Side-chain replacements in a nanobody against a Micromonosporaceae cyclic nucleotide-binding domain-containing protein

Target sequence: MFTTIEMLADQPFLAGLTEHQLGLLAPLTSRSMFHAGNRIFGQGTPAEQFWLITDGRVYLDAEVPGYDNFVLETLKPGAVLGWSWLFPPYRWHFGAVATSTTHTLTFNGPLVRALCQRDPALGFELSSRFLQVMGERLQSARSRLQDCQRAAGHRGDV

Starting nanobody (VHH) sequence: EVQLVESGGGVVQPGGSLRLSCAASGFTLSGYGVYWYRQAAGIERELIASIFSGFYRNYVDSVKGRFTISRDNSENTMYLQMNSLRAEDTGLYYCAAVDDDDELLLFPKLDYWGQGTLVTVSS

Here is the predicted structure of the unmutated complex.
């Protein structure tokens, strides 16, 4: 059994944070478990938490015109789940569904925001890490779109 | 060696039913998402149904309520049950598979494709 600080220190997303900074996050952190098929949050609903996935697997999904929800991305252990809590209107841009038994470290979004306001150095560190994650996910989406366009163009030429 | 083979197509009257099969060989379907596409003459392939992790299903609006995707793990086979068939359902039906670990499943890197099975709905 690990303490909350020990679990936080093991998370790649939090790598490089000081023991003091992890100590500020620990009281705002809890543990959660989701069963396969559980919806963790719905697209468009209030974004009041975020998670670090410690075990399991999560689908991000969204409405696509003409279809039910589509899976946009799969998140695995080490991934952060949820960034819409960071800024207004604080509503989820995507939904999330556990695809296997999933364990998380769960953070209170409003309290973490308040902490970041009181401690700008920690606020900068966390915001920068979320920006990097969002940027990486954007580039992955753009790369996939280019691959689909090339594949469609190739088939269209025949 | 690695293949997907569609079967079960045929000629059916409007309002009829068909069950399409997507059989995998050389790999285990349970670790893969499966897509069903159809292609009418002179039109690009249309995604009509998908299933991931054995439970996460999606359908295009035009087939919702009429088509059902399912799995038989003992046969390494996925099925598309098509009920209340209409003339506009006529086309070549393909299955395709993608690794469930693909981070962007809306635009999947499709690992395997079948040859297709023809469905003709005519009076």

The site on this cyclic nucleotide-binding domain-containing protein comprised a strand surface around Tyr59 and Val71, a loop from Gly66 to Asn69, and a helix bearing Arg144. The starting binder met the strands and loop with CDR2 and nearby framework residues, while CDR3 reached across the strands to the helix. All structures and binding outcomes described here were computed, and none was measured.

Each round altered the parent sequence, meaning the best design up to that point. Numbering is sequential along each chain and follows no antibody scheme.

Round 1 made p.Lys109Asn in CDR3, where the lysine only grazed target Arg144. Against the target, the variant was predicted to perform worse than the parent sequence, and it was dropped. The asparagine had the same marginal contact, so the contacts did not explain the loss.

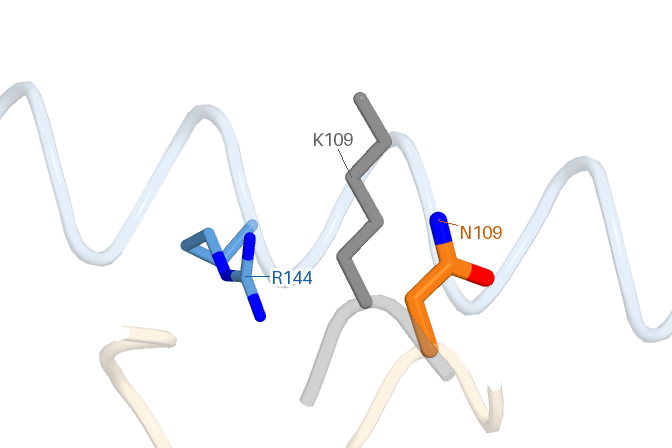
Binder p.Lys109Asn beside target Arg144, with the old side chain gray, the new one orange and target residues blue, as in all close-ups. Here and below, any dashes link polar atoms that lie close in one sampled model; only those that persist from model to model count as bonds in the text.

Round 2 made p.Tyr59Arg in CDR2, where the binder's tyrosine hydrogen-bonded through its backbone to target Asp68. With this replacement, binding was expected to be far poorer, and the parent sequence stayed. The variant could not be placed reliably on the target. Arginine can offer the same backbone bond, so the ring may have mattered by supporting the binder's local structure.

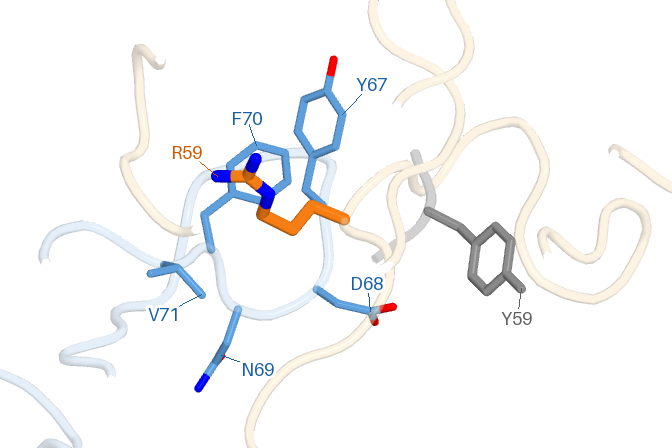
Binder p.Tyr59Arg laid onto the earlier design's pose, with target residues Tyr67 through Val71.

Round 3 made p.Asn58Arg in CDR2. The asparagine lay against target Asp68 and Phe70 and hydrogen-bonded to the backbone of target Asn69. The replacement was expected to weaken the complex greatly and was discarded. No dependable binding geometry emerged, perhaps because a long, charged side chain could not fit so close to the target loop.

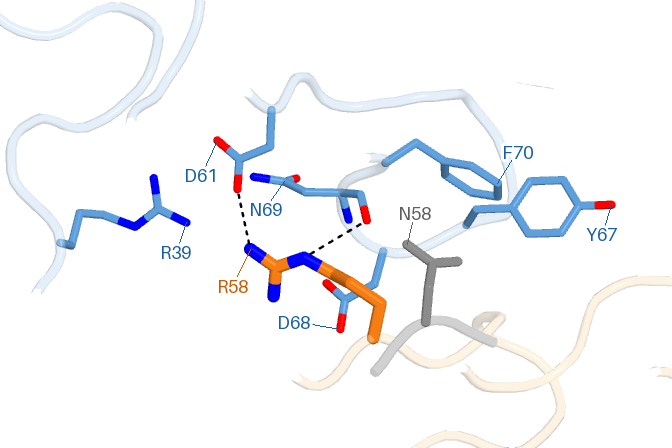
Binder p.Asn58Arg with target Arg39, Asp61 and Tyr67 through Phe70.

Round 4 made p.Ser50Val in CDR2, at a serine that just brushed target Phe70. The variant's modelled bond with the target was weaker than that of the parent sequence, which was retained. Its position on the target was uncertain, leaving no contacts to interpret, although a branched, nonpolar side chain may have disturbed the base of CDR2.

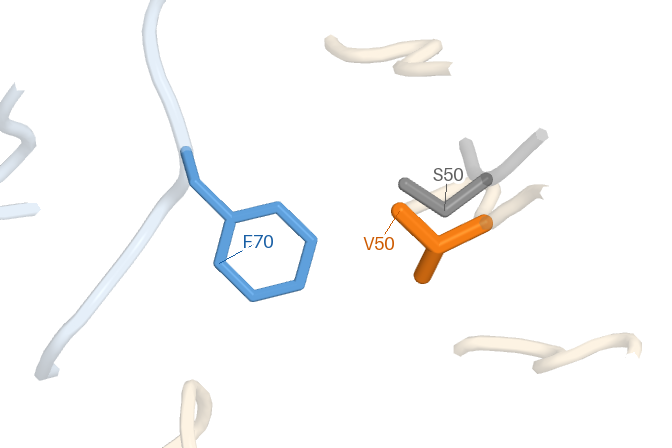
Binder p.Ser50Val beside target Phe70.

Round 5 made p.Tyr56Gln + p.Glu103Lys. In CDR2, Tyr56 rested on target Tyr59, Asp61 and Val71 and hydrogen-bonded to that aspartate. In CDR3, Glu103 paired backbone to backbone with target Thr74. The complex was predicted to hold far less tightly than that of the parent sequence, and neither replacement was kept. No trustworthy arrangement was found. Loss of the aromatic ring, the charge reversal, or both could have been responsible.

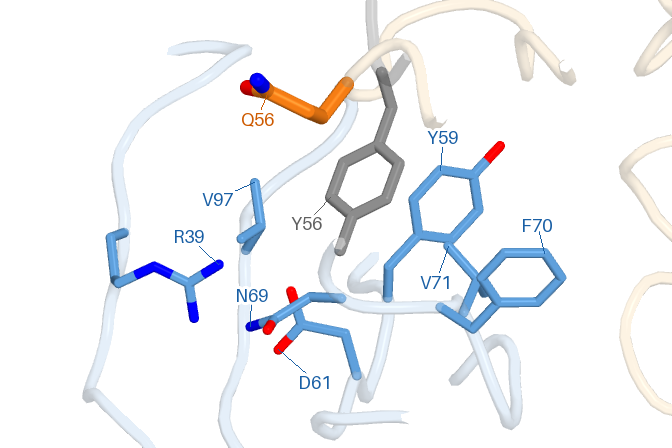
Binder p.Tyr56Gln laid onto the earlier design's pose, with target residues including Tyr59, Asp61 and Val71.

Round 6 made p.Phe52Leu in CDR2, where the phenylalanine leaned on target Tyr59. After the replacement, the binder showed a gain in predicted affinity and became the parent sequence. Leu52 reached target Val71 as well as Tyr59. Elsewhere, binder Phe55 gained contact with target Val97, binder Tyr56 bonded to the backbone of target Asn69, and binder Glu103 formed a salt bridge with target Arg144. A smaller hydrophobic side chain probably let CDR2 settle more closely onto the strands.

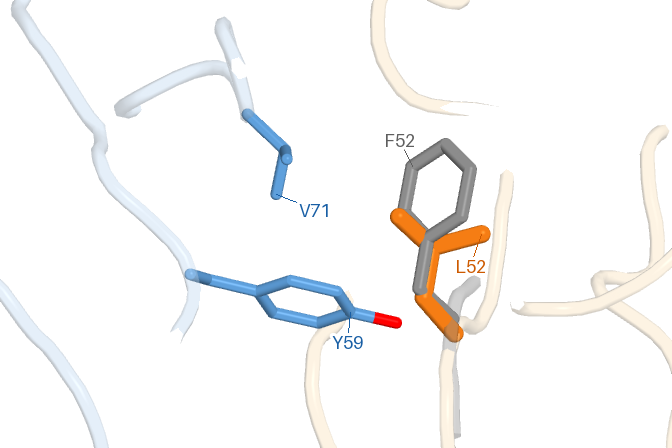
Binder p.Phe52Leu with target Tyr59 and Val71.

Round 7 made p.Phe55Asn in CDR2, replacing a ring that covered target Gly37, Val97 and Thr99. Against the target, the variant was predicted to perform far worse than the parent sequence and was set aside. It had no well-defined placement. A small polar amide was probably a poor substitute for a broad hydrophobic face on this patch.

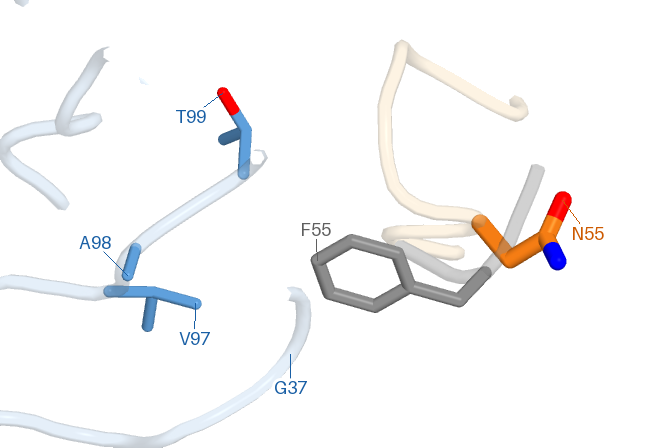
Binder p.Phe55Asn with target Gly37, Val97, Ala98 and Thr99.

Round 8 made p.Leu52Trp, at the leucine that sat against target Tyr59 and Val71. With this replacement, binding was expected to be much poorer, so leucine stayed. The variant could not be positioned with confidence. Leucine, phenylalanine and tryptophan fared progressively worse with increasing size, suggesting that space here was limited.

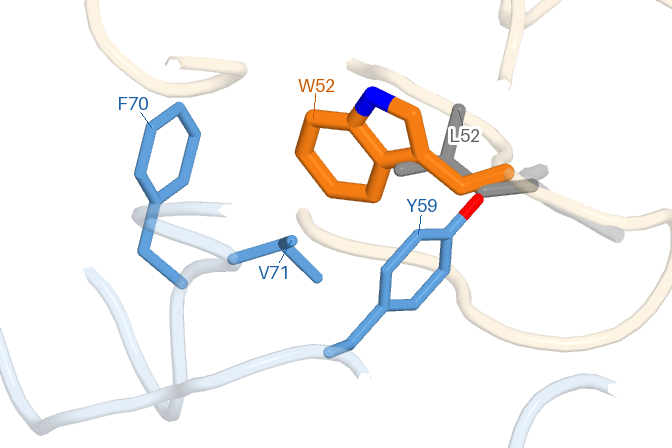
Binder p.Leu52Trp with target Tyr59, Phe70 and Val71.

Round 9 made p.Ser53Ala + p.Glu103Val. In CDR2, Ser53 hydrogen-bonded to target Arg57 and Tyr59 and lay against the latter. Binder Glu103 formed a salt bridge with target Arg144 but sat near the like charge of target Glu73. The pair was expected to leave the strength of the complex about unchanged and was not carried forward.

Ala53 contacted target Tyr59 and Thr99, while Val103 met target Tyr59 and Val71 and bonded through its backbone to target Thr74. Among other shifts, binder Asp102 gained a salt bridge to target Lys76, and binder Tyr56 and Asn58 lost hydrogen bonds to the target loop. The gains and losses may have cancelled.

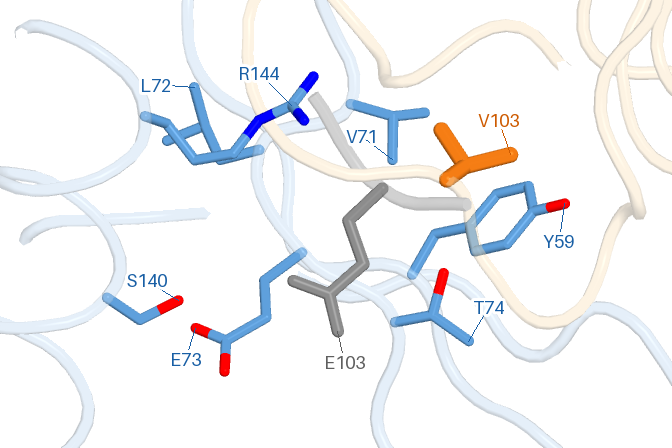
Binder p.Glu103Val with target residues including Tyr59, Val71, Glu73, Thr74 and Arg144.

Round 10 made p.Ser53Ala alone, removing the hydroxyl that bonded to target Arg57 and Tyr59. The variant's computed bond with the target was about as strong as that of the parent sequence, which remained in place. Alanine again rested against target Tyr59 and Thr99. The serine's hydrogen bonds apparently offered little net advantage, as can happen when polar groups must give up water to pair.

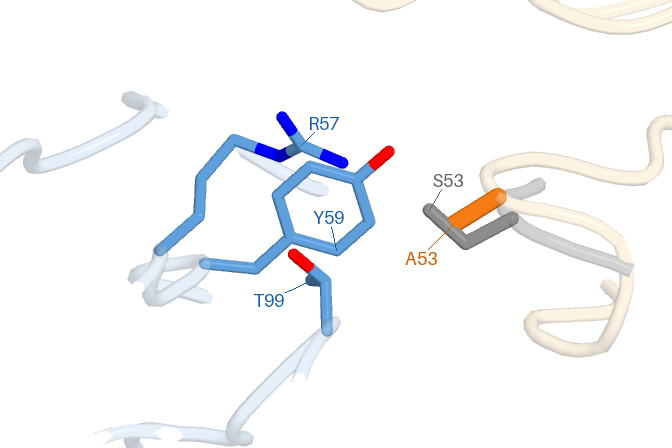
Binder p.Ser53Ala with target Arg57, Tyr59 and Thr99.

Round 11 made p.Asp102Glu + p.Leu104His in CDR3. Asp102 had only glancing contact with target Thr74, and Leu104 lay against target Arg144. The complex was predicted to hold more tightly, and the variant became the parent sequence. Glu102 made a backbone hydrogen bond to target Thr74 and a salt bridge to target Arg144, while binder Glu103 lost its own bridge to that arginine. His104 contacted target Glu73 and Arg144, bonding to the latter through its backbone, and binder Leu105 gained contact with target Tyr59. A longer acid and a polar ring plausibly suited this charged patch, but neither was tested alone.

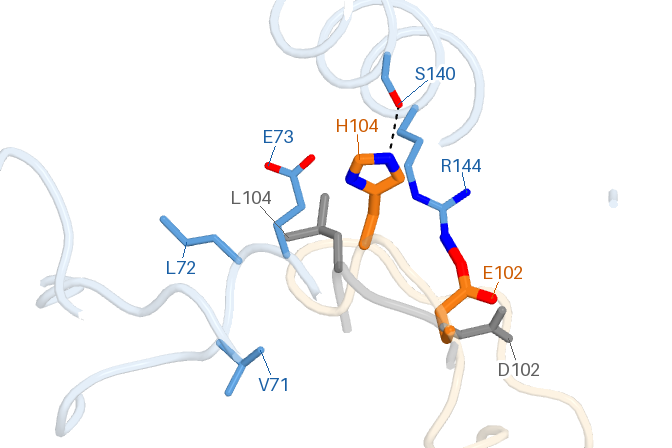
Binder p.Asp102Glu + p.Leu104His with target Val71, Leu72, Glu73, Ser140 and Arg144.

Round 12 made p.Phe55Glu, at the ring lying over target Gly37, Val97 and Thr99. After the replacement, the binder showed a loss in predicted affinity, and phenylalanine was retained. Glu55 found no lasting contact, and binder Ser53 lost its packing and side-chain hydrogen bond with target Tyr59, though it gained a backbone bond there. As with asparagine, the likely cost was the missing hydrophobic surface.

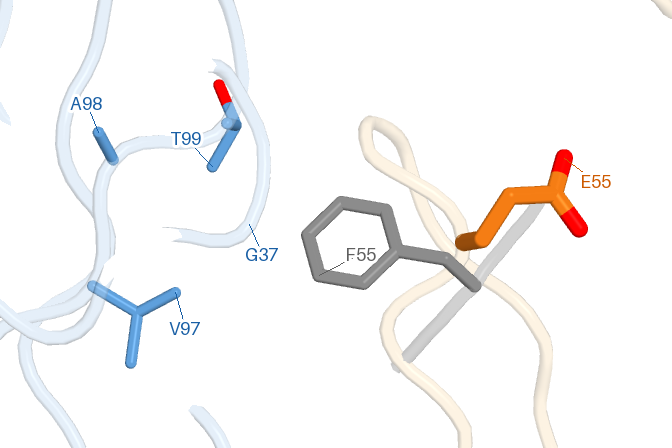
Binder p.Phe55Glu with target Gly37, Val97, Ala98 and Thr99.

Round 13 made p.Asn58Ser. By then the asparagine contacted target Tyr67 and Phe70 and bonded to the backbone of target Asp68. Against the target, the variant was predicted to perform better, and it became the parent sequence. Ser58 bonded to the backbone of target Asn69, a residue that also gained hydrogen bonds with binder Tyr56 and the backbone of binder Arg57. Binder Phe107 lost contact with target Cys148. The shorter side chain probably allowed this stretch of CDR2 to fit the loop more closely.

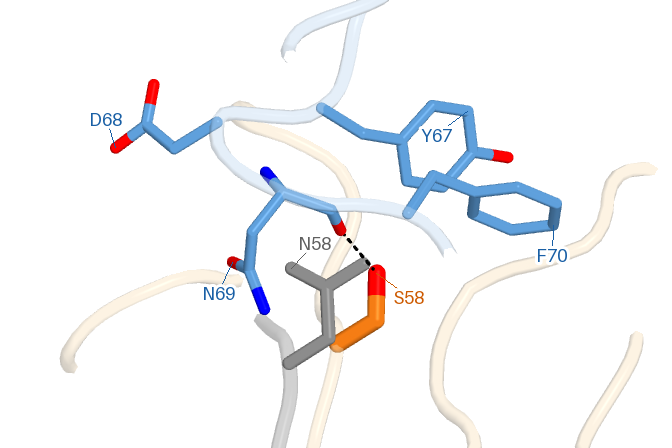
Binder p.Asn58Ser with target Tyr67, Asp68, Asn69 and Phe70.

Round 14 made p.Leu105Met in CDR3, where the leucine rested on target Arg144. With this replacement, binding was expected to be poorer, and it was not kept. Met105 lay against target Phe70 and Val71 instead. Contacts appeared elsewhere with target Asp68 and Cys148, but binder Tyr56 and Arg57 lost their bonds to target Asn69. The flexible methionine may have shifted the binder at the expense of that network.

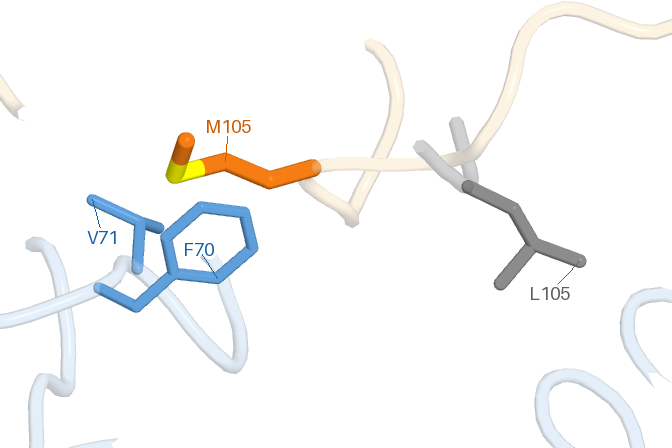
Binder p.Leu105Met with target Phe70 and Val71, the old binder laid onto the new pose.

Round 15 made p.Ser58Tyr, at the serine bonded to the backbone of target Asn69. The replacement was expected to weaken the complex severely, so serine stayed. No reliable binding mode was obtained. Together with the arginine result, this suggested too little room for a large side chain beside the target loop.

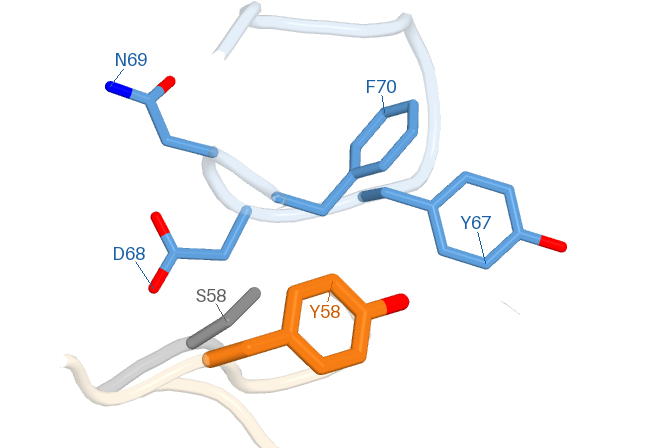
Binder p.Ser58Tyr with target Tyr67, Asp68, Asn69 and Phe70.

Round 16 made p.Arg57Asn in CDR2, where the binder's arginine bonded through its backbone to target Asn69. The variant's modelled bond with the target was weaker than that of the parent sequence, and it was dropped. Asn57 only skimmed target Asp68, and binder Tyr56 also lost its bond to target Asn69, although binder Phe107 regained target Cys148. Arginine may have helped hold the local backbone in a suitable shape.

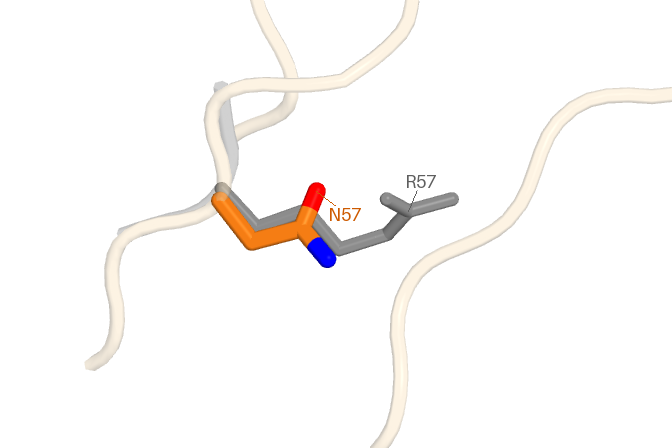
Binder p.Arg57Asn, with no target residue close enough to be drawn.

Round 17 made p.Asp101Tyr + p.Leu105Tyr in CDR3. Asp101 formed a salt bridge with target Arg57 and a backbone hydrogen bond to target Lys76, while Leu105 lay on target Arg144. The complex was predicted to hold less tightly than that of the parent sequence, and the pair was discarded. Tyr101 rested on target Arg57 without the charge pairing, and Tyr105 made only faint contact with target Tyr59, Phe70 and Thr74. Binder Arg57 also lost its bond to target Asn69. Either the lost salt bridge or a poorly seated ring could have contributed.

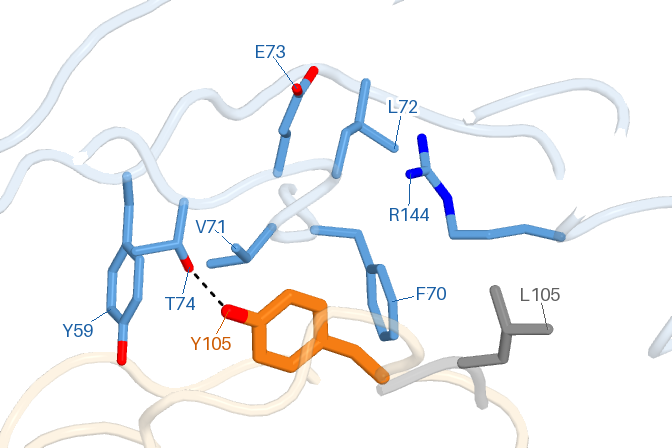
Binder p.Leu105Tyr with target Tyr59, Phe70 through Thr74, and Arg144.

The best design overall came from round 13 and carried p.Phe52Leu + p.Asn58Ser + p.Asp102Glu + p.Leu104His. It was predicted to bind far better than the starting nanobody, with moderate confidence in the modelled interface.

Final sequence: EVQLVESGGGVVQPGGSLRLSCAASGFTLSGYGVYWYRQAAGIERELIASILSGFYRSYVDSVKGRFTISRDNSENTMYLQMNSLRAEDTGLYYCAAVDDDEEHLLFPKLDYWGQGTLVTVSS

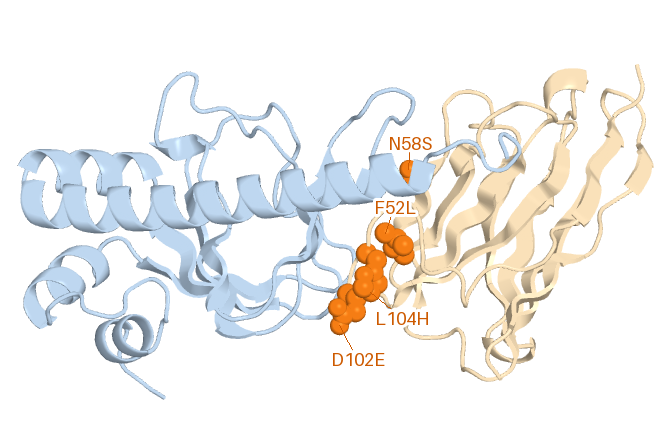
The whole final complex, with the target pale blue, the binder pale orange and the side chains that differ from the start as orange spheres.

Taken together, the predictions favored a closely fitted CDR2. On the strands, that meant a medium-sized hydrophobic residue at binder position 52, against target Tyr59 and Val71, and phenylalanine at binder position 55, over target Gly37, Val97 and Thr99. Binder Tyr56 spanned strands and loop and appeared worth keeping, though it was never replaced alone. At the loop, they favored serine at binder position 58, retention of binder Arg57 and Tyr59, and intact hydrogen bonds to target Asn69. Binder position 53 accepted serine or alanine. Framework residues Leu47, Val60, Asp61 and Lys64 also contacted the target loop but went untested.

In CDR3, the predictions favored Glu102 with His104, leucine at 105 and, tentatively, an acid at 101 facing target Arg57. The contacts of Glu102 and His104 did not persist in the final model, so the reason for their benefit remained uncertain. The binder changes most clearly disfavored were bulky side chains at 52 or 58, polar or charged ones at 55, and arginine at 59, with smaller predicted losses for valine at 50, methionine at 105 and asparagine at 57 or 109.